The binder covers a surface of loops and neighboring strand and helix residues on the PpiC domain of the chaperone SurA from Cupriavidus metallidurans. This surface mixes charged, polar and nonpolar side chains.

Target sequence: PTEFNVAQILVRVPEDASDAQKAQLKTKAEGLLKQVQGGADFAELAKANSEAPEASQGGSLGFREIGRLPAVFANAVVDLQPGAVVPEVLESANGFHVVKLVS

Starting minibinder, 65 residues: MSRRRRRRRRRRERRELLEEYIELFIFTAEAFGTLLENAPSEEQRRKIVEVMAERLGDIYRKIQQ

Predicted starting complex, target first:
Amino acid sequence: PTEFNVAQILVRVPEDASDAQKAQLKTKAEGLLKQVQGGADFAELAKANSEAPEASQGGSLGFREIGRLPAVFANAVVDLQPGAVVPEVLESANGFHVVKLVS
Amino acid sequence: MSRRRRRRRRRRERRELLEEYIELFIFTAEAFGTLLENAPSEEQRRKIVEVMAERLGDIYRKIQQ
């Protein structure tokens, strides 16, 4: 398929975050990743924790073409199986992301 | 490393970071656009716009630095 349903949990890193704050936020994102890997409901974790716009939707914005995804997401999901979670926390200028290929 | 080469390196790194901020700005704006299209009420649309303004503003400030 040429479209992917990608979901995220965003832990924002403010522009003025100290190195210590950034490390704490990365640890938070890694904890969320471990919870998902352990079977926690991704959508419920997104609703509770995500600072992305689609948090209330369970982290998903629906299907999008690969070219309309940020490169950091596209590169991470292109070879995943549907339902898989990217096995590492991804970093962007917005912060740290736990990312799942829903379908 | 000479002063001139460090200046060029910092300029390139700043440009690359700026491009990333712009990419994320556009992606974030598209995310809010989808939420607005699907909002079930005017009250929810107003709340979405308030959050949108805050989050896009944060990214915009990063672009300006």

All structures and binding effects here are computed, and none is measured. The starting design, which has no reliably predicted placement on the target, is the first running best.

## Mutant 1

What does T28G+R55H do, with one mutation in each binder helix?

Result: Predicted affinity is about unchanged, and the start remains the running best. G28 grazes target L61 and H55 hydrogen-bonds to the backbone of target E51, without evident benefit.

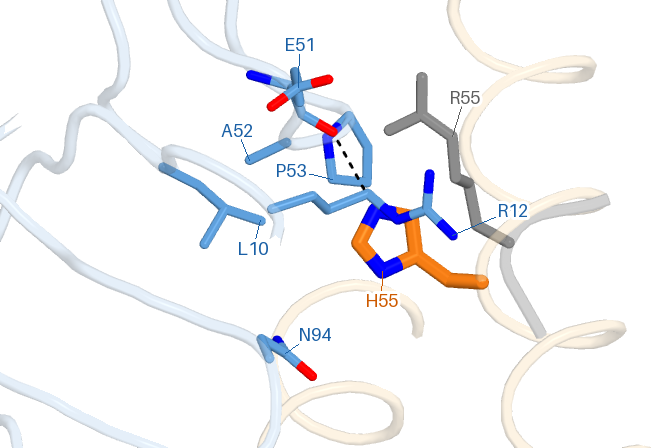
R55H near target R12, E51 and N94, with the old side chain gray, the new one orange and target residues blue. Only one of the repeated predictions is pictured each time, with dashes for its possible hydrogen bonds; some don't hold up in repeat predictions, and the text doesn't count them.

## Mutant 2

How does E20A in helix 1 fare?

Result: The calculation disfavors it. Neither version docks convincingly, so contacts cannot explain the cost of removing this charge.

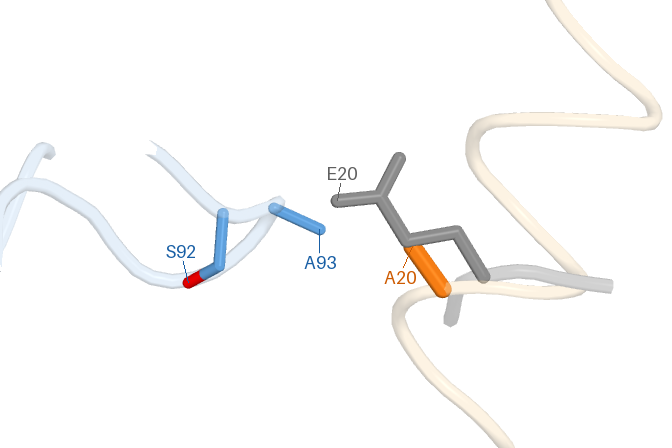
E20A beside target S92 and A93.

## Mutant 3

What follows from F32Y in helix 1?

Result: Predicted affinity rises sharply, making this the running best. The binder now takes a defined position, with Y32 against target P53. Aromatic rings often stack well on proline, but phenylalanine has a ring too, so this contact alone does not explain the gain.

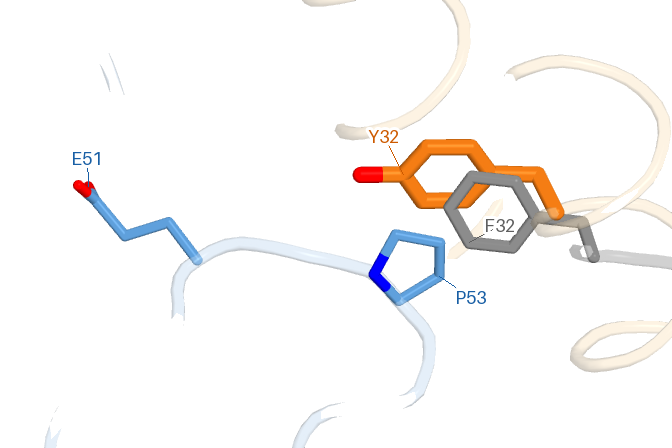
F32Y with target E51 and P53.

## Mutant 4

What does Y21Q+E23D do in helix 1?

Result: A much weaker binder is expected. Y21 rests on target A93, which Q21 only brushes. E23 lies against target P70 and hydrogen-bonds to the backbone of target A71, whereas the shorter D23 holds no lasting contact. Either loss could be responsible.

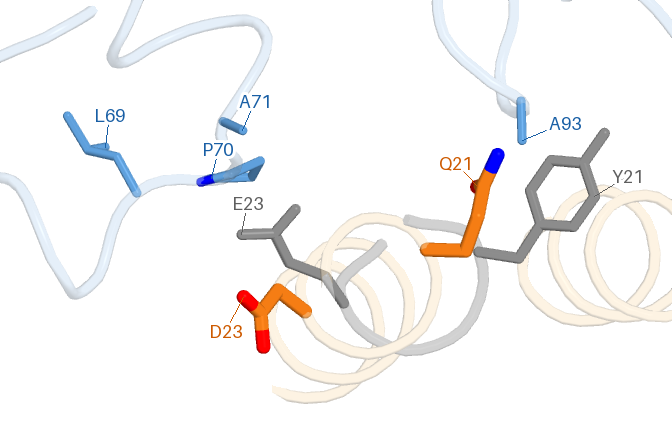
Y21Q+E23D near target P70, A71 and A93.

## Mutant 5

How does F27Y in helix 1 compare?

Result: Predicted affinity falls. Y27 keeps the contacts of F27 with target L61, P70 and F73 and adds target R64, but binder K62 loses contacts with target E15 and A93. A hydroxyl may be ill suited to the largely nonpolar patch around the ring.

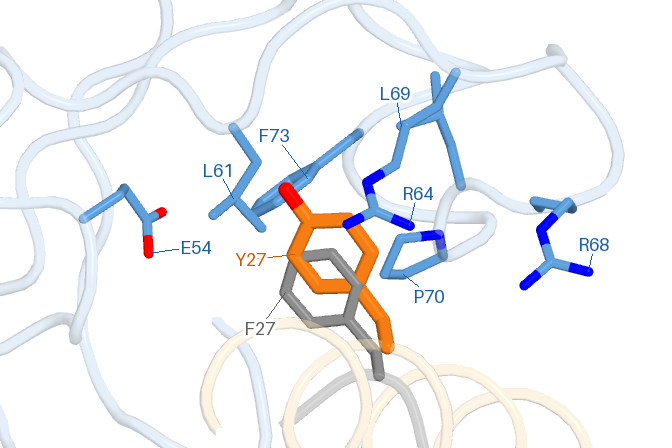
F27Y among target L61, R64, P70 and F73.

## Mutant 6

What happens with Y32V?

Result: Predicted affinity stays about level, and Y32 is retained. Valine scarcely reaches target P53, and the binder shifts. New contacts from binder L17 and E20 around target S92 and A93 may offset those lost by binder L24 and T28.

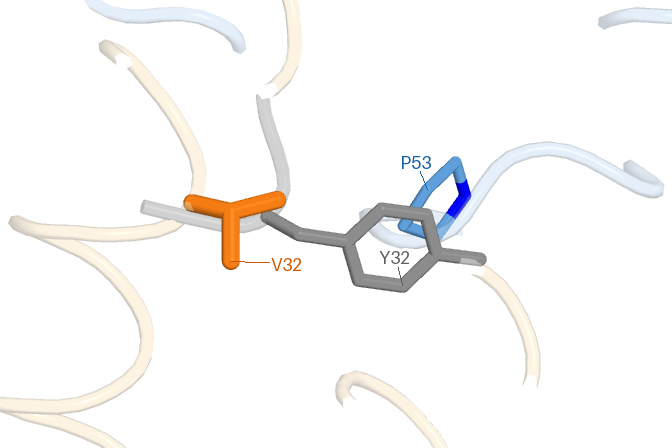
Y32V beside target P53, with the old binder laid onto the new pose.

## Mutant 7

How does L24E+R61A, spanning both helices, fare?

Result: The pair is disfavored by the calculation. L24 packs against the target's S92–N94 loop, where E24 adds hydrogen bonds. A61 still touches target E15, as R61 does, but binder F27 and K62 lose contacts. The new bonds may not repay the cost of partly burying a charge, though neither mutation is tested alone.

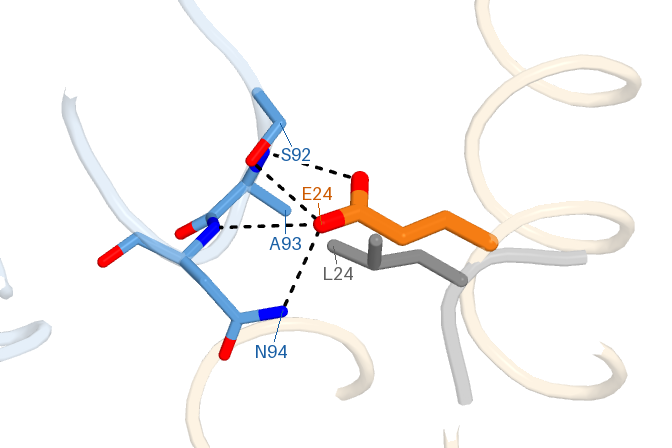
L24E with target S92, A93 and N94.

## Mutant 8

What does E30G+Y32W do in helix 1?

Result: Predicted affinity falls steeply. E30's salt bridge to target R64 and Y32's contact with target P53 give way to an uncertain placement. Glycine may loosen the helix, tryptophan may be too bulky, or both.

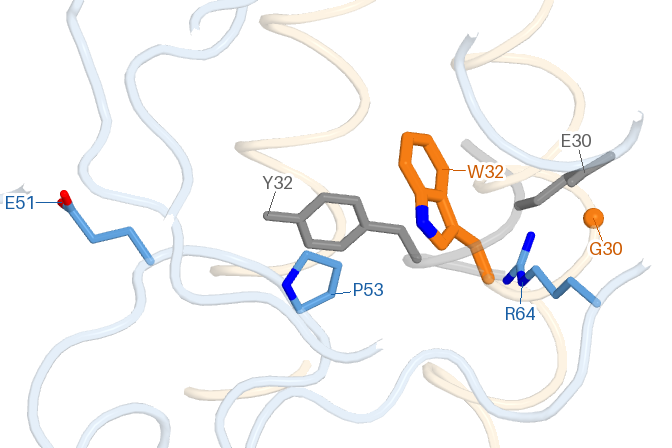
E30G+Y32W laid onto the earlier pose, near target E51, P53 and R64.

## Mutant 9

What is the effect of I59V in helix 2?

Result: The calculation strongly disfavors it. I59 sits against target N94, while the valine mutant has no dependable binding mode. The extra carbon may be needed to reach this loop.

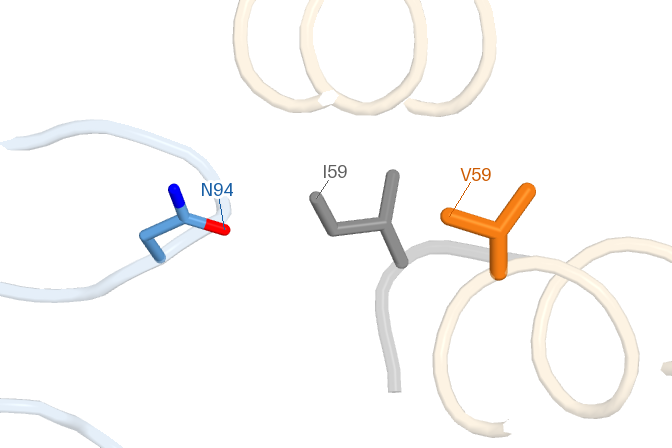
I59V beside target N94.

## Mutant 10

How does R55T in helix 2 compare?

Result: This mutant is expected to bind far more weakly. R55 lies along target R12 despite their like charges, whereas T55 only skims target L10 and N94. Binder E54 also loses its salt bridge to target R12. Arginine's packing apparently outweighs the repulsion.

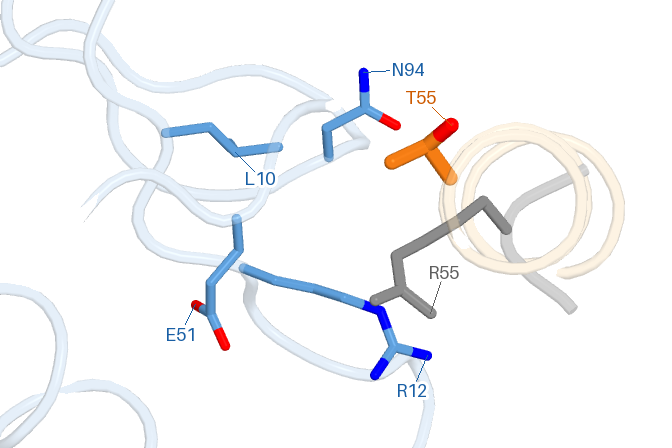
R55T near target L10, R12 and N94.

## Mutant 11

What happens with Y21D?

Result: Predicted affinity drops. Aspartate keeps little of tyrosine's contact with target A93, the binder shifts, and T28 loses its hydrogen bond to target N94. The large ring probably helps seat helix 1.

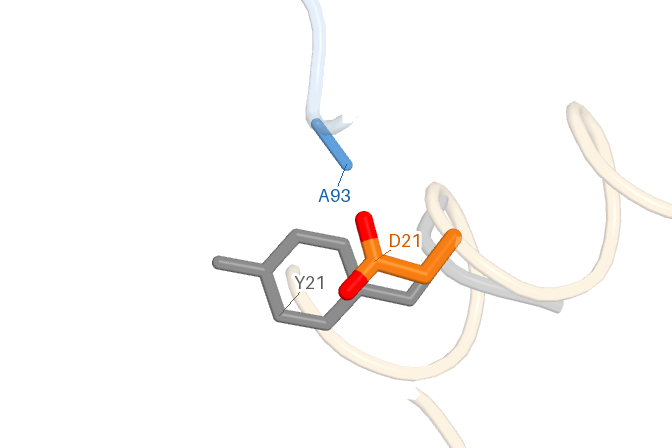
Y21D beside target A93.

## Mutant 12

What does A31I+R61K do, with one mutation per helix?

Result: A weaker binder is expected. I31 presses on target P53, which A31 only grazes, and K61 preserves contact with target E15. However, binder L24, F27 and T28 all lose contacts, perhaps because the added bulk displaces helix 1. The lysine could also contribute.

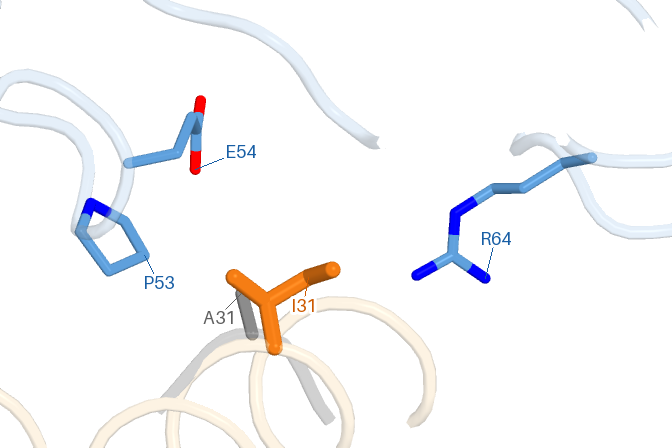
A31I with target P53, E54 and R64.

## Mutant 13

How does E54D+I59L in helix 2 fare?

Result: The calculation favors it, and both mutations join the running best. D54 keeps the salt bridge to target R12, while packing at binder position 59 moves from target N94 to A93. Binder D58 gains contact with target P14 and a hydrogen bond to the backbone of target E15. Together, these conservative changes may seat helix 2 more closely.

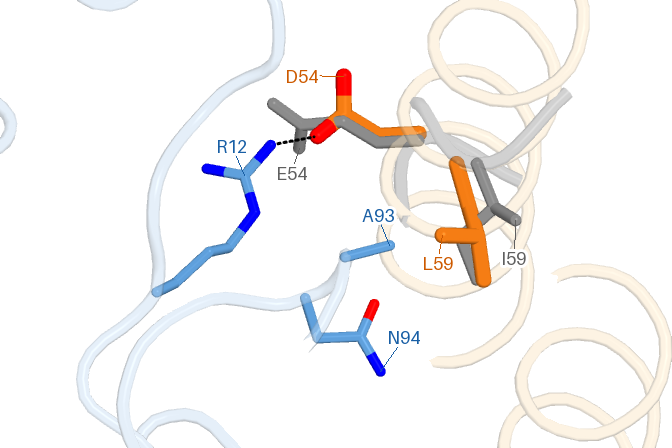
E54D+I59L near target R12, A93 and N94.

## Mutant 14

What follows from E23Y+L24F in helix 1?

Result: Predicted affinity falls sharply. In the running best, these positions engage target P70, A71 and S92–N94, but the mutant cannot be placed reliably. Two aromatic rings may crowd this surface, or E23's hydrogen bond may be missed.

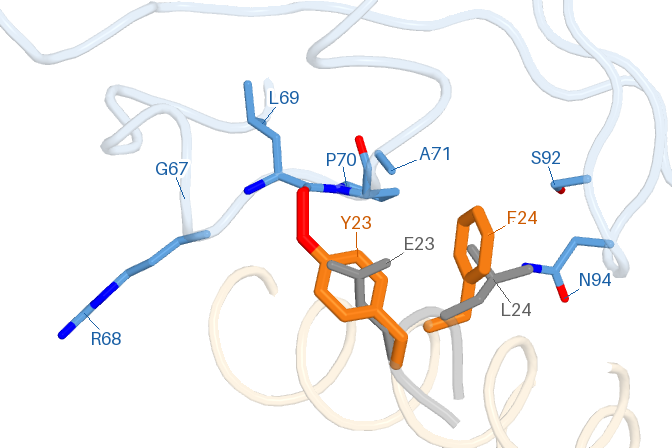
E23Y+L24F near target P70, A71, S92 and N94.

## Mutant 15

How does L24V+V51Q, spanning both helices, compare?

Result: It is expected to be a stronger binder and becomes the running best. Of leucine's target partners P70, S92, A93 and N94, V24 keeps only A93. Binder position 51 has no persistent contact before or after. L59 gains packing against target N94, while K62 loses packing against target A93. These contacts do not clearly explain the gain or credit either mutation.

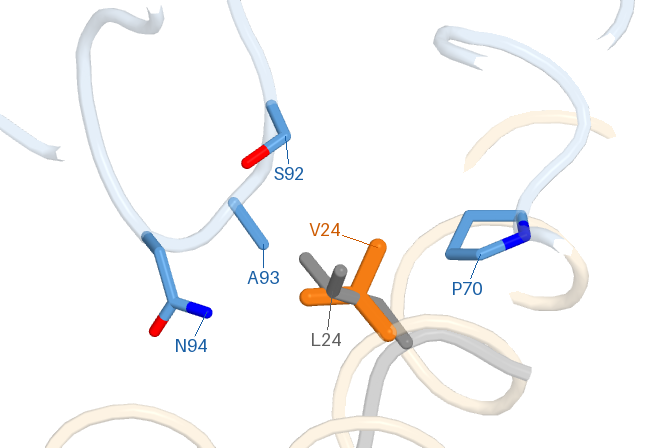
L24V with target P70, S92, A93 and N94.

## Mutant 16

What does T28N do in helix 1?

Result: Predicted affinity falls, so T28 stays. Both side chains hydrogen-bond to target N94. Binder R55 gains a bond to the backbone of target E51, but D54 loses its salt bridge to target R12, possibly a poor trade.

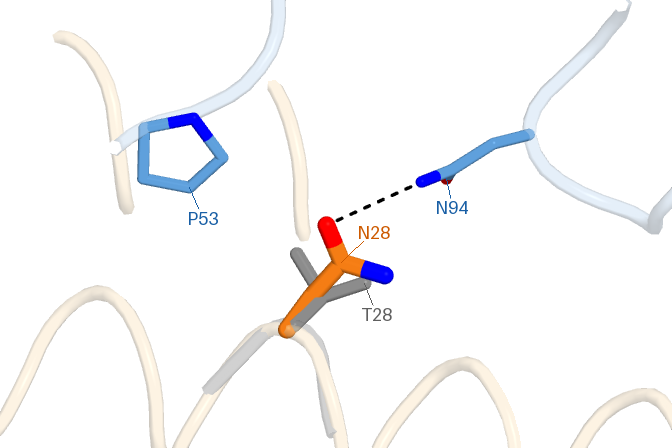
T28N beside target P53 and N94.

## What the target wants

The overall best is mutant 15, carrying L24V+F32Y+V51Q+E54D+I59L. Its interface is confidently modelled, and its predicted affinity is far above that of the start.

Final sequence: MSRRRRRRRRRRERRELLEEYIEVFIFTAEAYGTLLENAPSEEQRRKIVEQMADRLGDLYRKIQQ

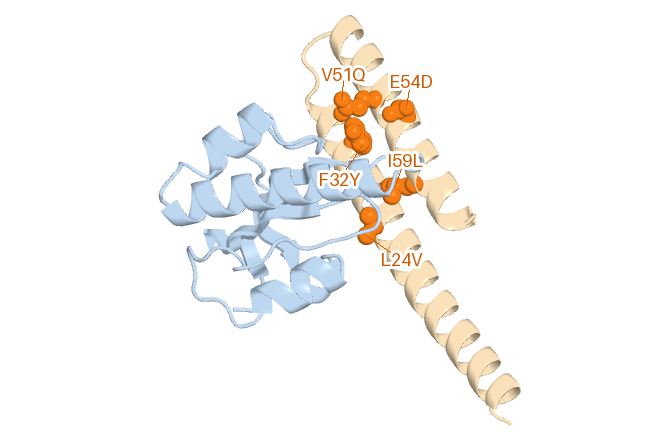
The final complex, with the target pale blue, the binder pale orange and side chains that differ from the start as orange spheres.

On binder helix 1, the predictions favor nonpolar F27 against target L61, P70 and F73, aromatic Y21 and compact V24 against target A93, and T28 bonding to target N94. Glutamates reach polar partners: E23 the backbone of target A71, and E30 target R64 and R68. Binder A31, Y32 and L35 cover target P53, with valine about as good as tyrosine at 32 when tested.

On helix 2, they favor acidic D54 and D58 and long R55 around target R12, with L59 against target A93 and N94. Binder R61, K62 and Q65 supply basic or polar side chains around target E15.

The predictions argue against shortening binder residues 21, 55 or 59, adding a hydroxyl at 27, or placing asparagine at 28. Paired mutations suggest, less certainly, avoiding extra bulk at 23, 24, 31 and 32, a charge at 24, and glycine at 30.